The target is a DUF3303 domain-containing protein from Rhodospirillaceae.

Target sequence: MKNFICVHEFKSESLQEKYFEAIRYFEDRSVSSIKDGKAHFLMNFNNGTESMKMFCWWEAVDADAIIEKLGEMNVFFETECIEMNNVFDTRTDQS

Starting nanobody binder, numbered sequentially along the chain: QVQLVESGGGLVQAGGSLRLSCGASGTGGPILNQGWYRQASGKQRELVASINIVGDTKYADSVKGRFTISRDNAKNTVYLQMNSLKPEDTAVYYCKAVLIAFMVNVDYWGQGTQVTVSS

Folding the sequences together gives this model.
């Protein structure tokens, strides 16, 4: 598994609004951390409707696995994934 | 708790019609994709029809022109109108809903409803 930083750019303001409306009502965080298959979502960084871009941290075998895992969500945004080989996280005492 | 409740299955003669309903509850918001899959005895489950959050529809080739999926957002319910039914349409029909947990799709399935088309 490799680390990826993905940039998601919303296709339109209407689709951005629909996306944030959908995730606002879906509150079970344990479901979003399901580890299976070839791609595993870790973190999302966003500014709500104030930015047309979101950033995600994924672990995956390759970028195509991330696009496949996103599935129907690809209706909302275009995604570019960049492999990142090094991670430094000041919150963990084991990294 | 997300629940999908299917109704409208049954026995019908070839050439007849049925309307399936799938009501979704406990979703907490809009559904990314909702639709119908079917599984005939001894076969794999296959997509029949789906409708996504922006209203785009998809149909299996074998049902195009005969089946119509529609959605009532006020009731959070999707319908499958099945016309000109054939014996090969006999299957268990499952409702599926796809919800969003941040960047992860979460699939929910109904218990299935039997559709039997007699010749």
């Amino acid at each position: 598994m490799k680390n990826f930083i993905c940039v998601h750019e919303f296709k339109s303001e209407s689709l951005q609004e629909k996306y944030f409306e959908a995730i606002r009502y879906f509150e079970d965080r344990s479901v979003s951390s399901i580890k299976d298959g070839k791609a595993h979502f870790l973190m999302n960084f966003n500014n709500g409707t104030e930015s047309m871009k979101m950033f995600c941290w994924w672990e995956a075998v390759d970028a195509d696995a991330i696009i496949e895992k996103l599935g129907e969500m690809n209706v909302f945004f275009e995604t570019e994934c960049i492999e990142m080989n090094n991670v430094f996280d000041t919150r963990t005492d084991q990294s | 708790q997300v629940q999908l409740v299917e109704s409208g299955g049954g026995l019908v003669q070839a050439g007849g019609s049925l309307r399936l309903s799938c009501g979704a509850s406990g979703t907490g918001g809009p559904i990314l994709n909702q639709g119908w899959y079917r599984q005939a005895s001894g076969k794999q489950r296959e997509l029949v029809a789906s409708i996504n959050i922006v209203g785009d529809t998809k149909y299996a080739d074998s049902v195009k022109g005969r089946f119509t999926i529609s959605r009532d957002n006020a009731k959070n319910t999707v319908y499958l109108q099945m016309n000109s039914l054939k014996p090969e349409d006999t299957a268990v029909y499952y409702c599926k809903a796809v919800l969003i947990a941040f960047m992860v799709n979460v699939d929910y399935w109904g218990q299935g409803t039997q559709v039997t088309v007699s010749s």

All structures and binding effects described here are computational predictions, and none was measured experimentally.

## Variant 1: G28Y and L99S

G28Y in CDR1 and L99S in CDR3 replace binder residues that have no consistent contact with the target. Predicted affinity is essentially unchanged, and the starting design remains the template, the best design so far. Tyr28 only grazes target Tyr25 and Ser99 makes no lasting contact, so neither side chain appears to add useful interface.

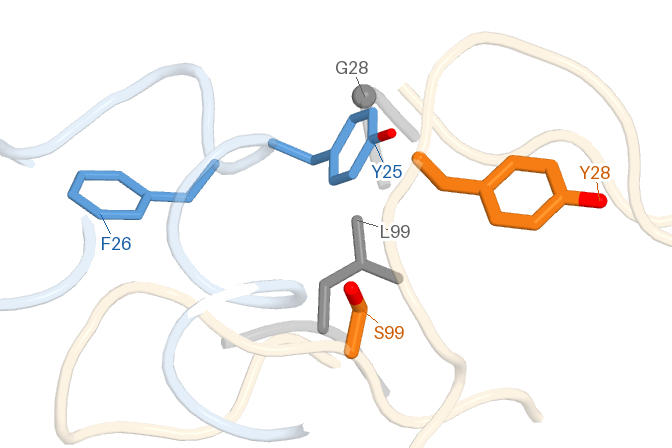
G28Y and L99S with target Tyr25 and Phe26, showing old side chains in gray, new ones in orange and target residues in blue. The close-ups each come from a single predicted structure, whose polar contacts are dashed; the discussion ignores those that don't recur across predictions.

## Variant 2: L32E and V54Y

L32E replaces a CDR1 leucine that rests against target Glu72, Met73 and Phe76, while V54Y enlarges a CDR2 valine that brushes target Leu15, Lys18 and Val75. Predicted affinity falls sharply, and both changes are discarded. Tyr54 contacts Val75, but Glu32 loses Met73 and brings its negative charge close to Glu72. Repulsion is a plausible cause, although the tyrosine may also contribute.

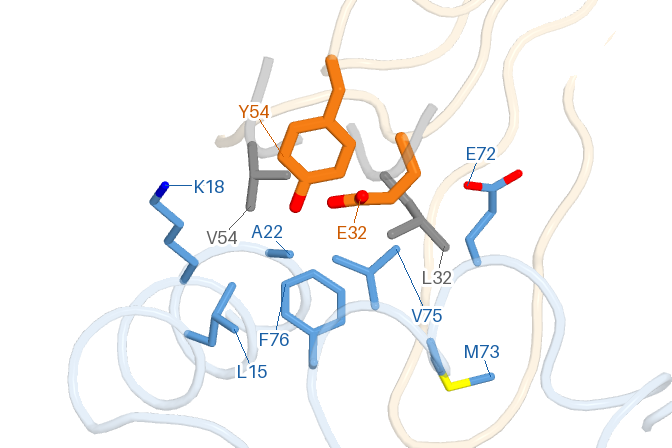
L32E and V54Y with target residues including Lys18, Glu72, Met73, Val75 and Phe76.

## Variant 3: V54R

V54R alone puts a long, positively charged side chain where the binder's valine lightly touches target Leu15, Lys18 and Val75. Predicted affinity is lower, so valine stays. Arg54 packs against Leu15 and Val75, yet the closer contact brings no benefit. A positive charge may be poorly suited to these nonpolar residues and the nearby lysine.

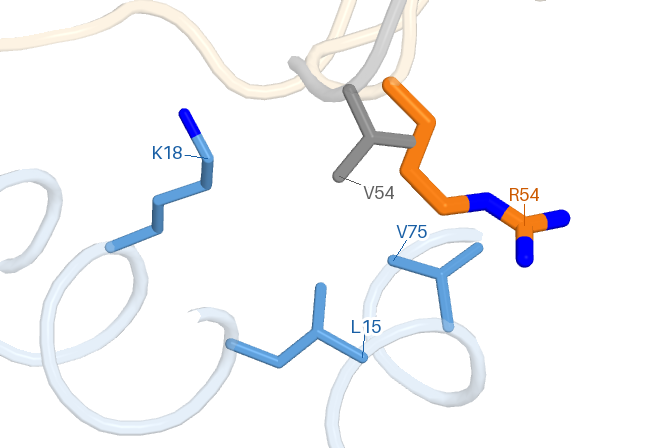
V54R with target Leu15, Lys18 and Val75.

## Variant 4: V54G and L99V

V54G removes the same lightly engaged binder side chain, and L99V shortens a CDR3 leucine with no stable target contact. The pair produces a large fall in predicted affinity and is dropped. Neither new residue engages the target consistently. The small loss of contact hardly explains the result; added flexibility from glycine or an altered CDR3 shape could be involved.

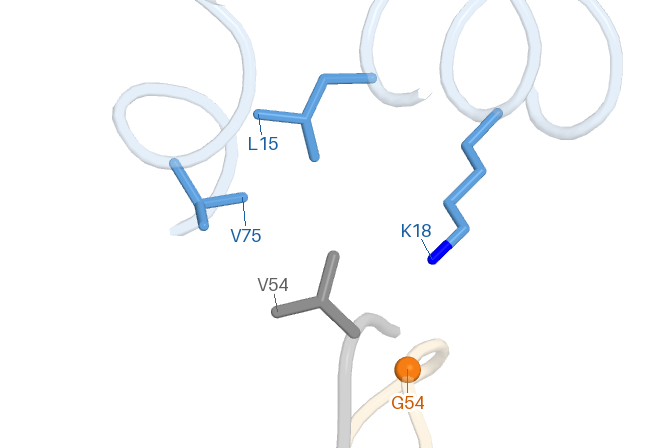
V54G with target Leu15, Lys18 and Val75.

## Variant 5: P30M and M103Y

P30M replaces a CDR1 proline lying against target Glu21 and Ala22. M103Y replaces a CDR3 methionine surrounded by target His8, Phe41, Met54, Cys56, Leu70 and Phe77. Predicted affinity is much lower, and the template stands.

Met30 keeps only Ala22. Tyr103 contacts target Tyr19, Ile23, Phe41 and Asn44 and hydrogen-bonds to Asn44 and Asn46, giving up all of the methionine's partners except Phe41. The rigid ring probably cannot fit the largely nonpolar pocket that a flexible methionine fills, though losing the proline may also matter.

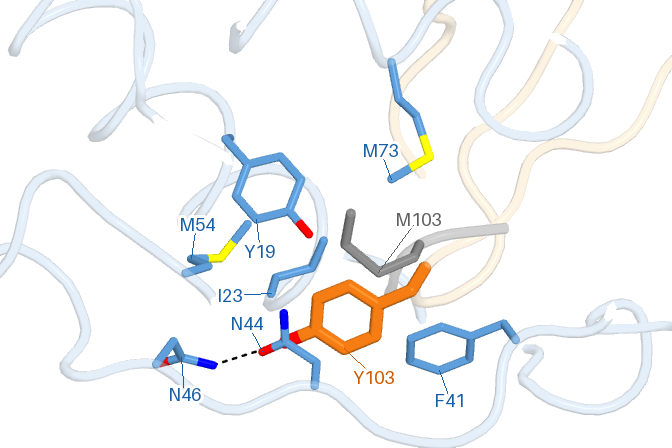
M103Y with target residues including Tyr19, Ile23, Phe41, Asn44, Asn46 and Met54.

## Variant 6: G28D

G28D introduces an acidic side chain at the CDR1 glycine, which has no regular partner on the target. Predicted affinity rises, and this variant becomes the template. Asp28 forms a backbone hydrogen bond with target Arg24. Elsewhere, binder Phe102 gains contact with target Ile23, while binder Ile100 loses target Tyr19. The new bond, or a less flexible loop, may account for the gain.

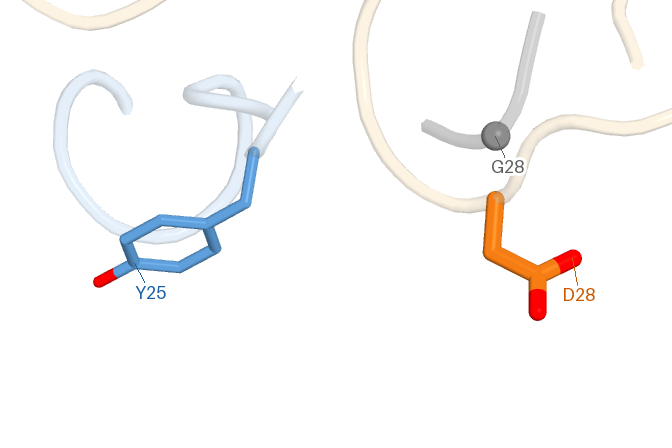
G28D with target Tyr25.

## Variant 7: V104P and N105S

Two neighboring CDR3 residues change: V104P replaces a valine touching target Ser32 and Phe41, and N105S shortens an asparagine that hydrogen-bonds to the backbone of target Lys69 and Leu70. Predicted affinity holds about level, and neither change is adopted. Pro104 retains both partners and adds Lys69, whereas Ser105 only skims Lys69, Leu70 and Glu72. A salt bridge from binder Lys58 to target Glu72 also disappears. Gains and losses may roughly cancel.

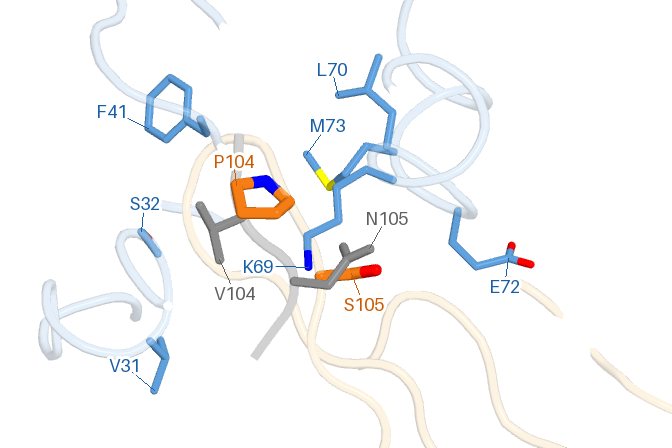
V104P and N105S with target residues including Ser32, Phe41, Lys69, Leu70 and Glu72.

## Variant 8: L32F

L32F substitutes an aromatic ring for the binder leucine that sits against target Glu72, Met73 and Phe76. There is little change in predicted affinity, so leucine is retained. Phe32 keeps the same partners, suggesting that this patch accepts a larger hydrophobic group without rewarding it. Binder Asn105 loses its hydrogen bonds to the target backbone at no evident net cost.

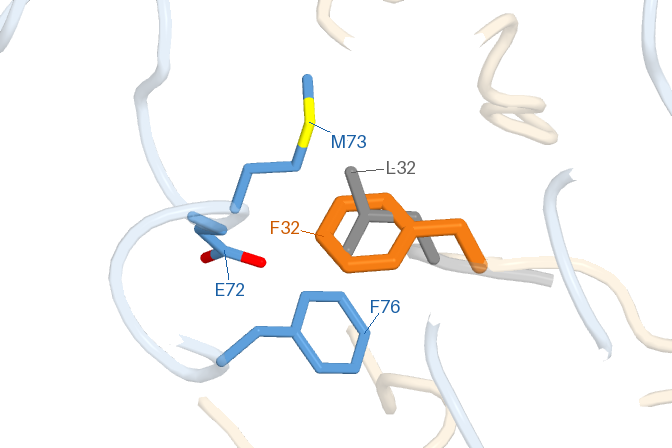
L32F with target Glu72, Met73 and Phe76.

## Variant 9: Q34M and V104P

Q34M changes a CDR1 glutamine with no persistent target contact, and V104P again replaces the binder valine touching target Ser32 and Phe41. Predicted affinity falls, leaving the template as it was. Met34 stays clear of the target, and Pro104 keeps only Phe41. The salt bridge between binder Lys58 and target Glu72 is lost, but it was also lost in variant 7 without a penalty. The contacts do not settle which change is responsible.

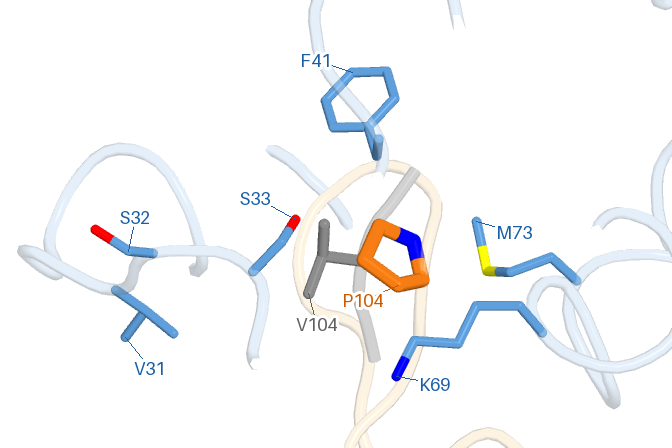
V104P with target residues including Val31, Ser32, Phe41 and Lys69.

## Variant 10: I100M and A101S

I100M replaces a CDR3 isoleucine that contacts target Ile23, Met73 and Phe76 and shares a backbone hydrogen bond with target Arg24. A101S adds a hydroxyl to the alanine resting on target Phe26. Predicted affinity is higher, and both changes join G28D in the template.

Met100 lies against Ala22, Phe26 and Met73, while Ser101 has only slight contact with Phe26. Binder Pro30 gains target Tyr25 and Phe26, and binder Val54 gains target Leu15, although the Lys58 salt bridge is lost. An unbranched methionine may let the loops settle more closely on the target's helices, but its effect cannot be separated from that of the serine.

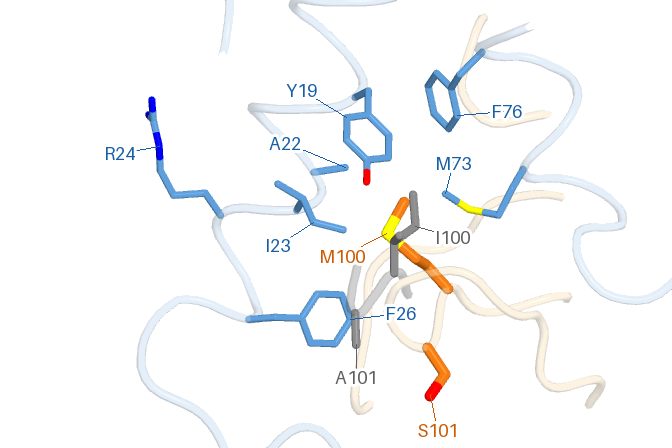
I100M and A101S with target residues including Ala22, Ile23, Phe26, Met73 and Phe76.

## Variant 11: F102Y and V104P

F102Y adds a hydroxyl to a CDR3 ring that contacts target Ile23, Phe26, Val31, Phe41 and Asn44. V104P replaces the valine, which in this template lies against target Trp58 and Lys69. Predicted affinity falls steeply, and the pair is set aside. Tyr102 keeps every partner except Asn44, and Pro104 loses Trp58. Between them, binder Met103 loses target His8 and Tyr19 while gaining Leu70, suggesting that this part of the loop is seated differently.

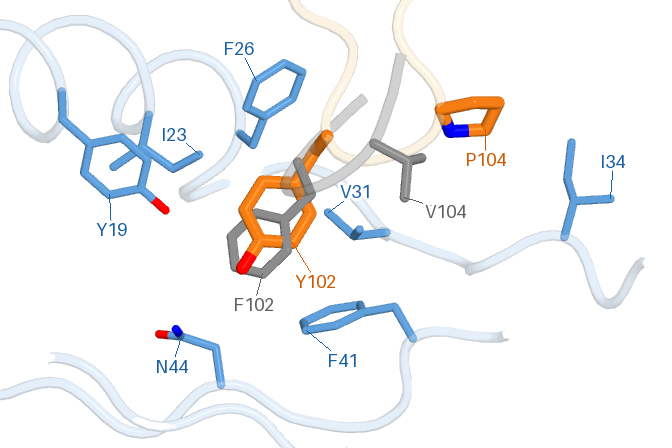
F102Y and V104P with target residues including Ile23, Phe26, Val31, Phe41 and Asn44.

## Variant 12: V104P

V104P is now made alone, replacing the binder valine that contacts target Trp58 and Lys69. Predicted affinity is again far lower, and valine is kept. Pro104 exchanges both partners for target Ile34, and binder Met103 once more loses target His8 and Tyr19.

The proline is thus enough to cause a fall like that of variant 11. Its ring restricts the backbone and may pull the neighboring residues out of place. The neutral result in variant 7 suggests that this cost depends on the surrounding loop sequence.

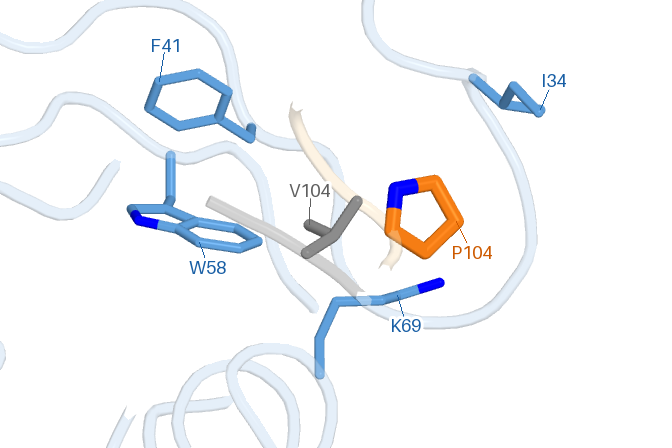
V104P with target Ile34, Phe41, Trp58 and Lys69.

## Variant 13: N105S

N105S shortens the CDR3 asparagine, which now touches target Gly71 and hydrogen-bonds to the backbone of target Leu70 and Glu72. Predicted affinity stays about the same, and the template is unaltered. Ser105 preserves these interactions and adds hydrogen bonds to the backbone of Lys69 and Met73. Either small polar residue seems able to serve here, and the extra bonds give no clear advantage.

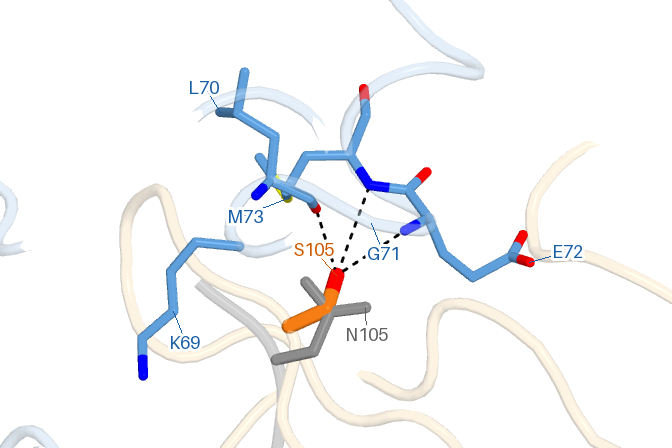
N105S with target Lys69, Leu70, Gly71, Glu72 and Met73.

## Variant 14: D28A and L32D

In CDR1, D28A replaces the aspartate, now only grazing target Tyr25 and Phe26, and L32D replaces the leucine against target Glu72, Met73 and Phe76. Predicted affinity is much lower, so neither change is kept. Both positions lose stable contact, the binder shifts on the target, and binder Asn33 loses its hydrogen bond to Glu72. As in variant 2, an acid at position 32 probably suits this hydrophobic patch and its glutamate poorly. Removing the previously beneficial Asp28 may add to the loss.

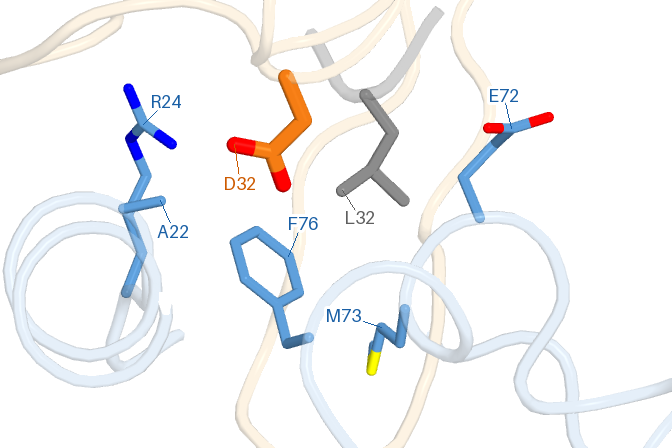
L32D with target residues including Glu72, Met73 and Phe76.

## Variant 15: N33T and D56N

N33T replaces a CDR1 asparagine that contacts and hydrogen-bonds to target Glu72, and D56N neutralizes a CDR2 aspartate in marginal contact with target Val75. Predicted affinity is little changed, and the template carries on without them. Thr33 maintains both interactions with Glu72, while Asn56 makes no consistent contact. The threonine hydroxyl can probably stand in for the amide as a hydrogen-bond donor.

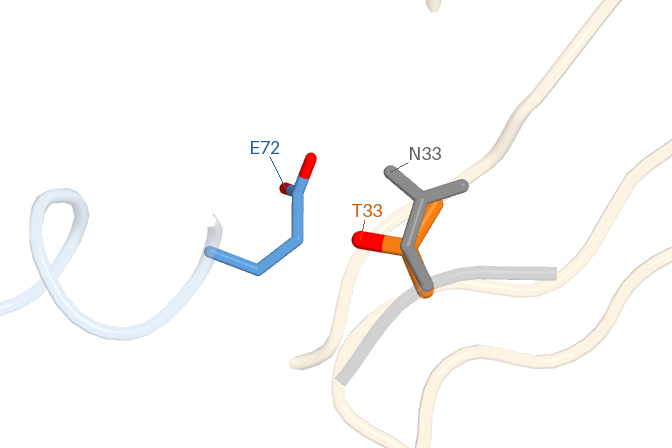
N33T with target Glu72.

## Variant 16: V98A and F102Y

V98A trims a CDR3 valine that touches target Glu72, and F102Y again modifies the binder ring that contacts target Ile23, Phe26, Val31, Phe41 and Asn44. Predicted affinity rises, and both changes are retained.

Ala98 still touches Glu72, and Tyr102 keeps all of the ring's partners but Val31. Binder Asn105 trades its hydrogen bond to the backbone of target Leu70 for a backbone-to-backbone bond with target Lys69. These small differences do not clearly explain the gain or assign it to either change. Tyrosine is evidently acceptable at position 102, which further implicates the proline in variant 11.

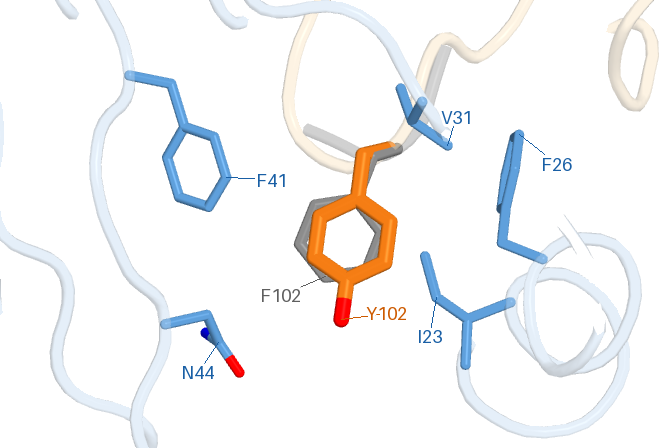
F102Y with target Ile23, Phe26, Val31, Phe41 and Asn44.

## Final design and target preferences

Variant 16 is the best design overall, combining G28D, V98A, I100M, A101S and F102Y. Its predicted affinity is far higher than that of the starting nanobody, and its interface is modelled with confidence.

Final sequence: QVQLVESGGGLVQAGGSLRLSCGASGTDGPILNQGWYRQASGKQRELVASINIVGDTKYADSVKGRFTISRDNAKNTVYLQMNSLKPEDTAVYYCKAALMSYMVNVDYWGQGTQVTVSS

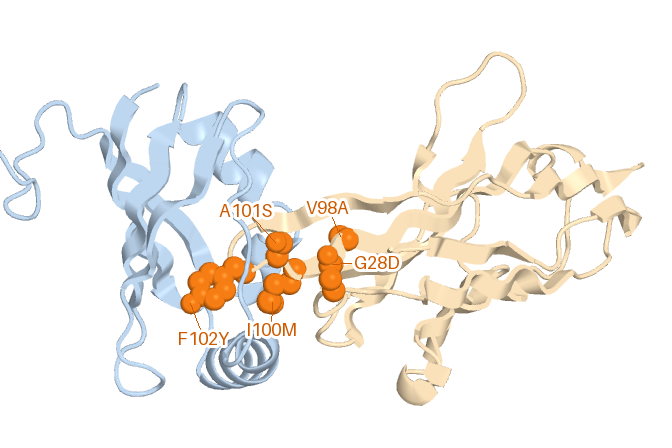
The final complex, with the target in pale blue, the binder in pale orange and side chains that differ from the start as orange spheres.

The predictions favor a largely hydrophobic interface led by CDR3. Binder Met103 occupies the pocket formed by target His8, Tyr19, Phe41, Met54, Cys56, Leu70 and Phe77, which appears to suit a flexible, nonpolar side chain. Binder Met100 spans the helical residues Ala22, Ile23, Phe26, Met73 and Phe76, and an aromatic ring at binder position 102 covers target Ile23, Phe26, Phe41 and Asn44. Valine is favored at binder position 104, against target Trp58 and Lys69, followed by asparagine or serine to bond with the target backbone. Alanine at 98 and serine at 101 are supported only as members of their pairs.

In CDR1 and CDR2, the predictions favor aspartate at 28, leucine or phenylalanine at 32, a small hydrogen-bond donor at 33 facing target Glu72, and valine at 54. Binder Pro30 and Ile53 add nonpolar contact with the target's helices.

The clearest changes to avoid are arginine at binder position 54 and, in the later loop sequence, proline at 104, each of which lowers predicted affinity on its own. Acids at 32, tyrosine or glycine at 54, and tyrosine at 103 with methionine at 30 also appear unfavorable, although that evidence comes only from paired changes.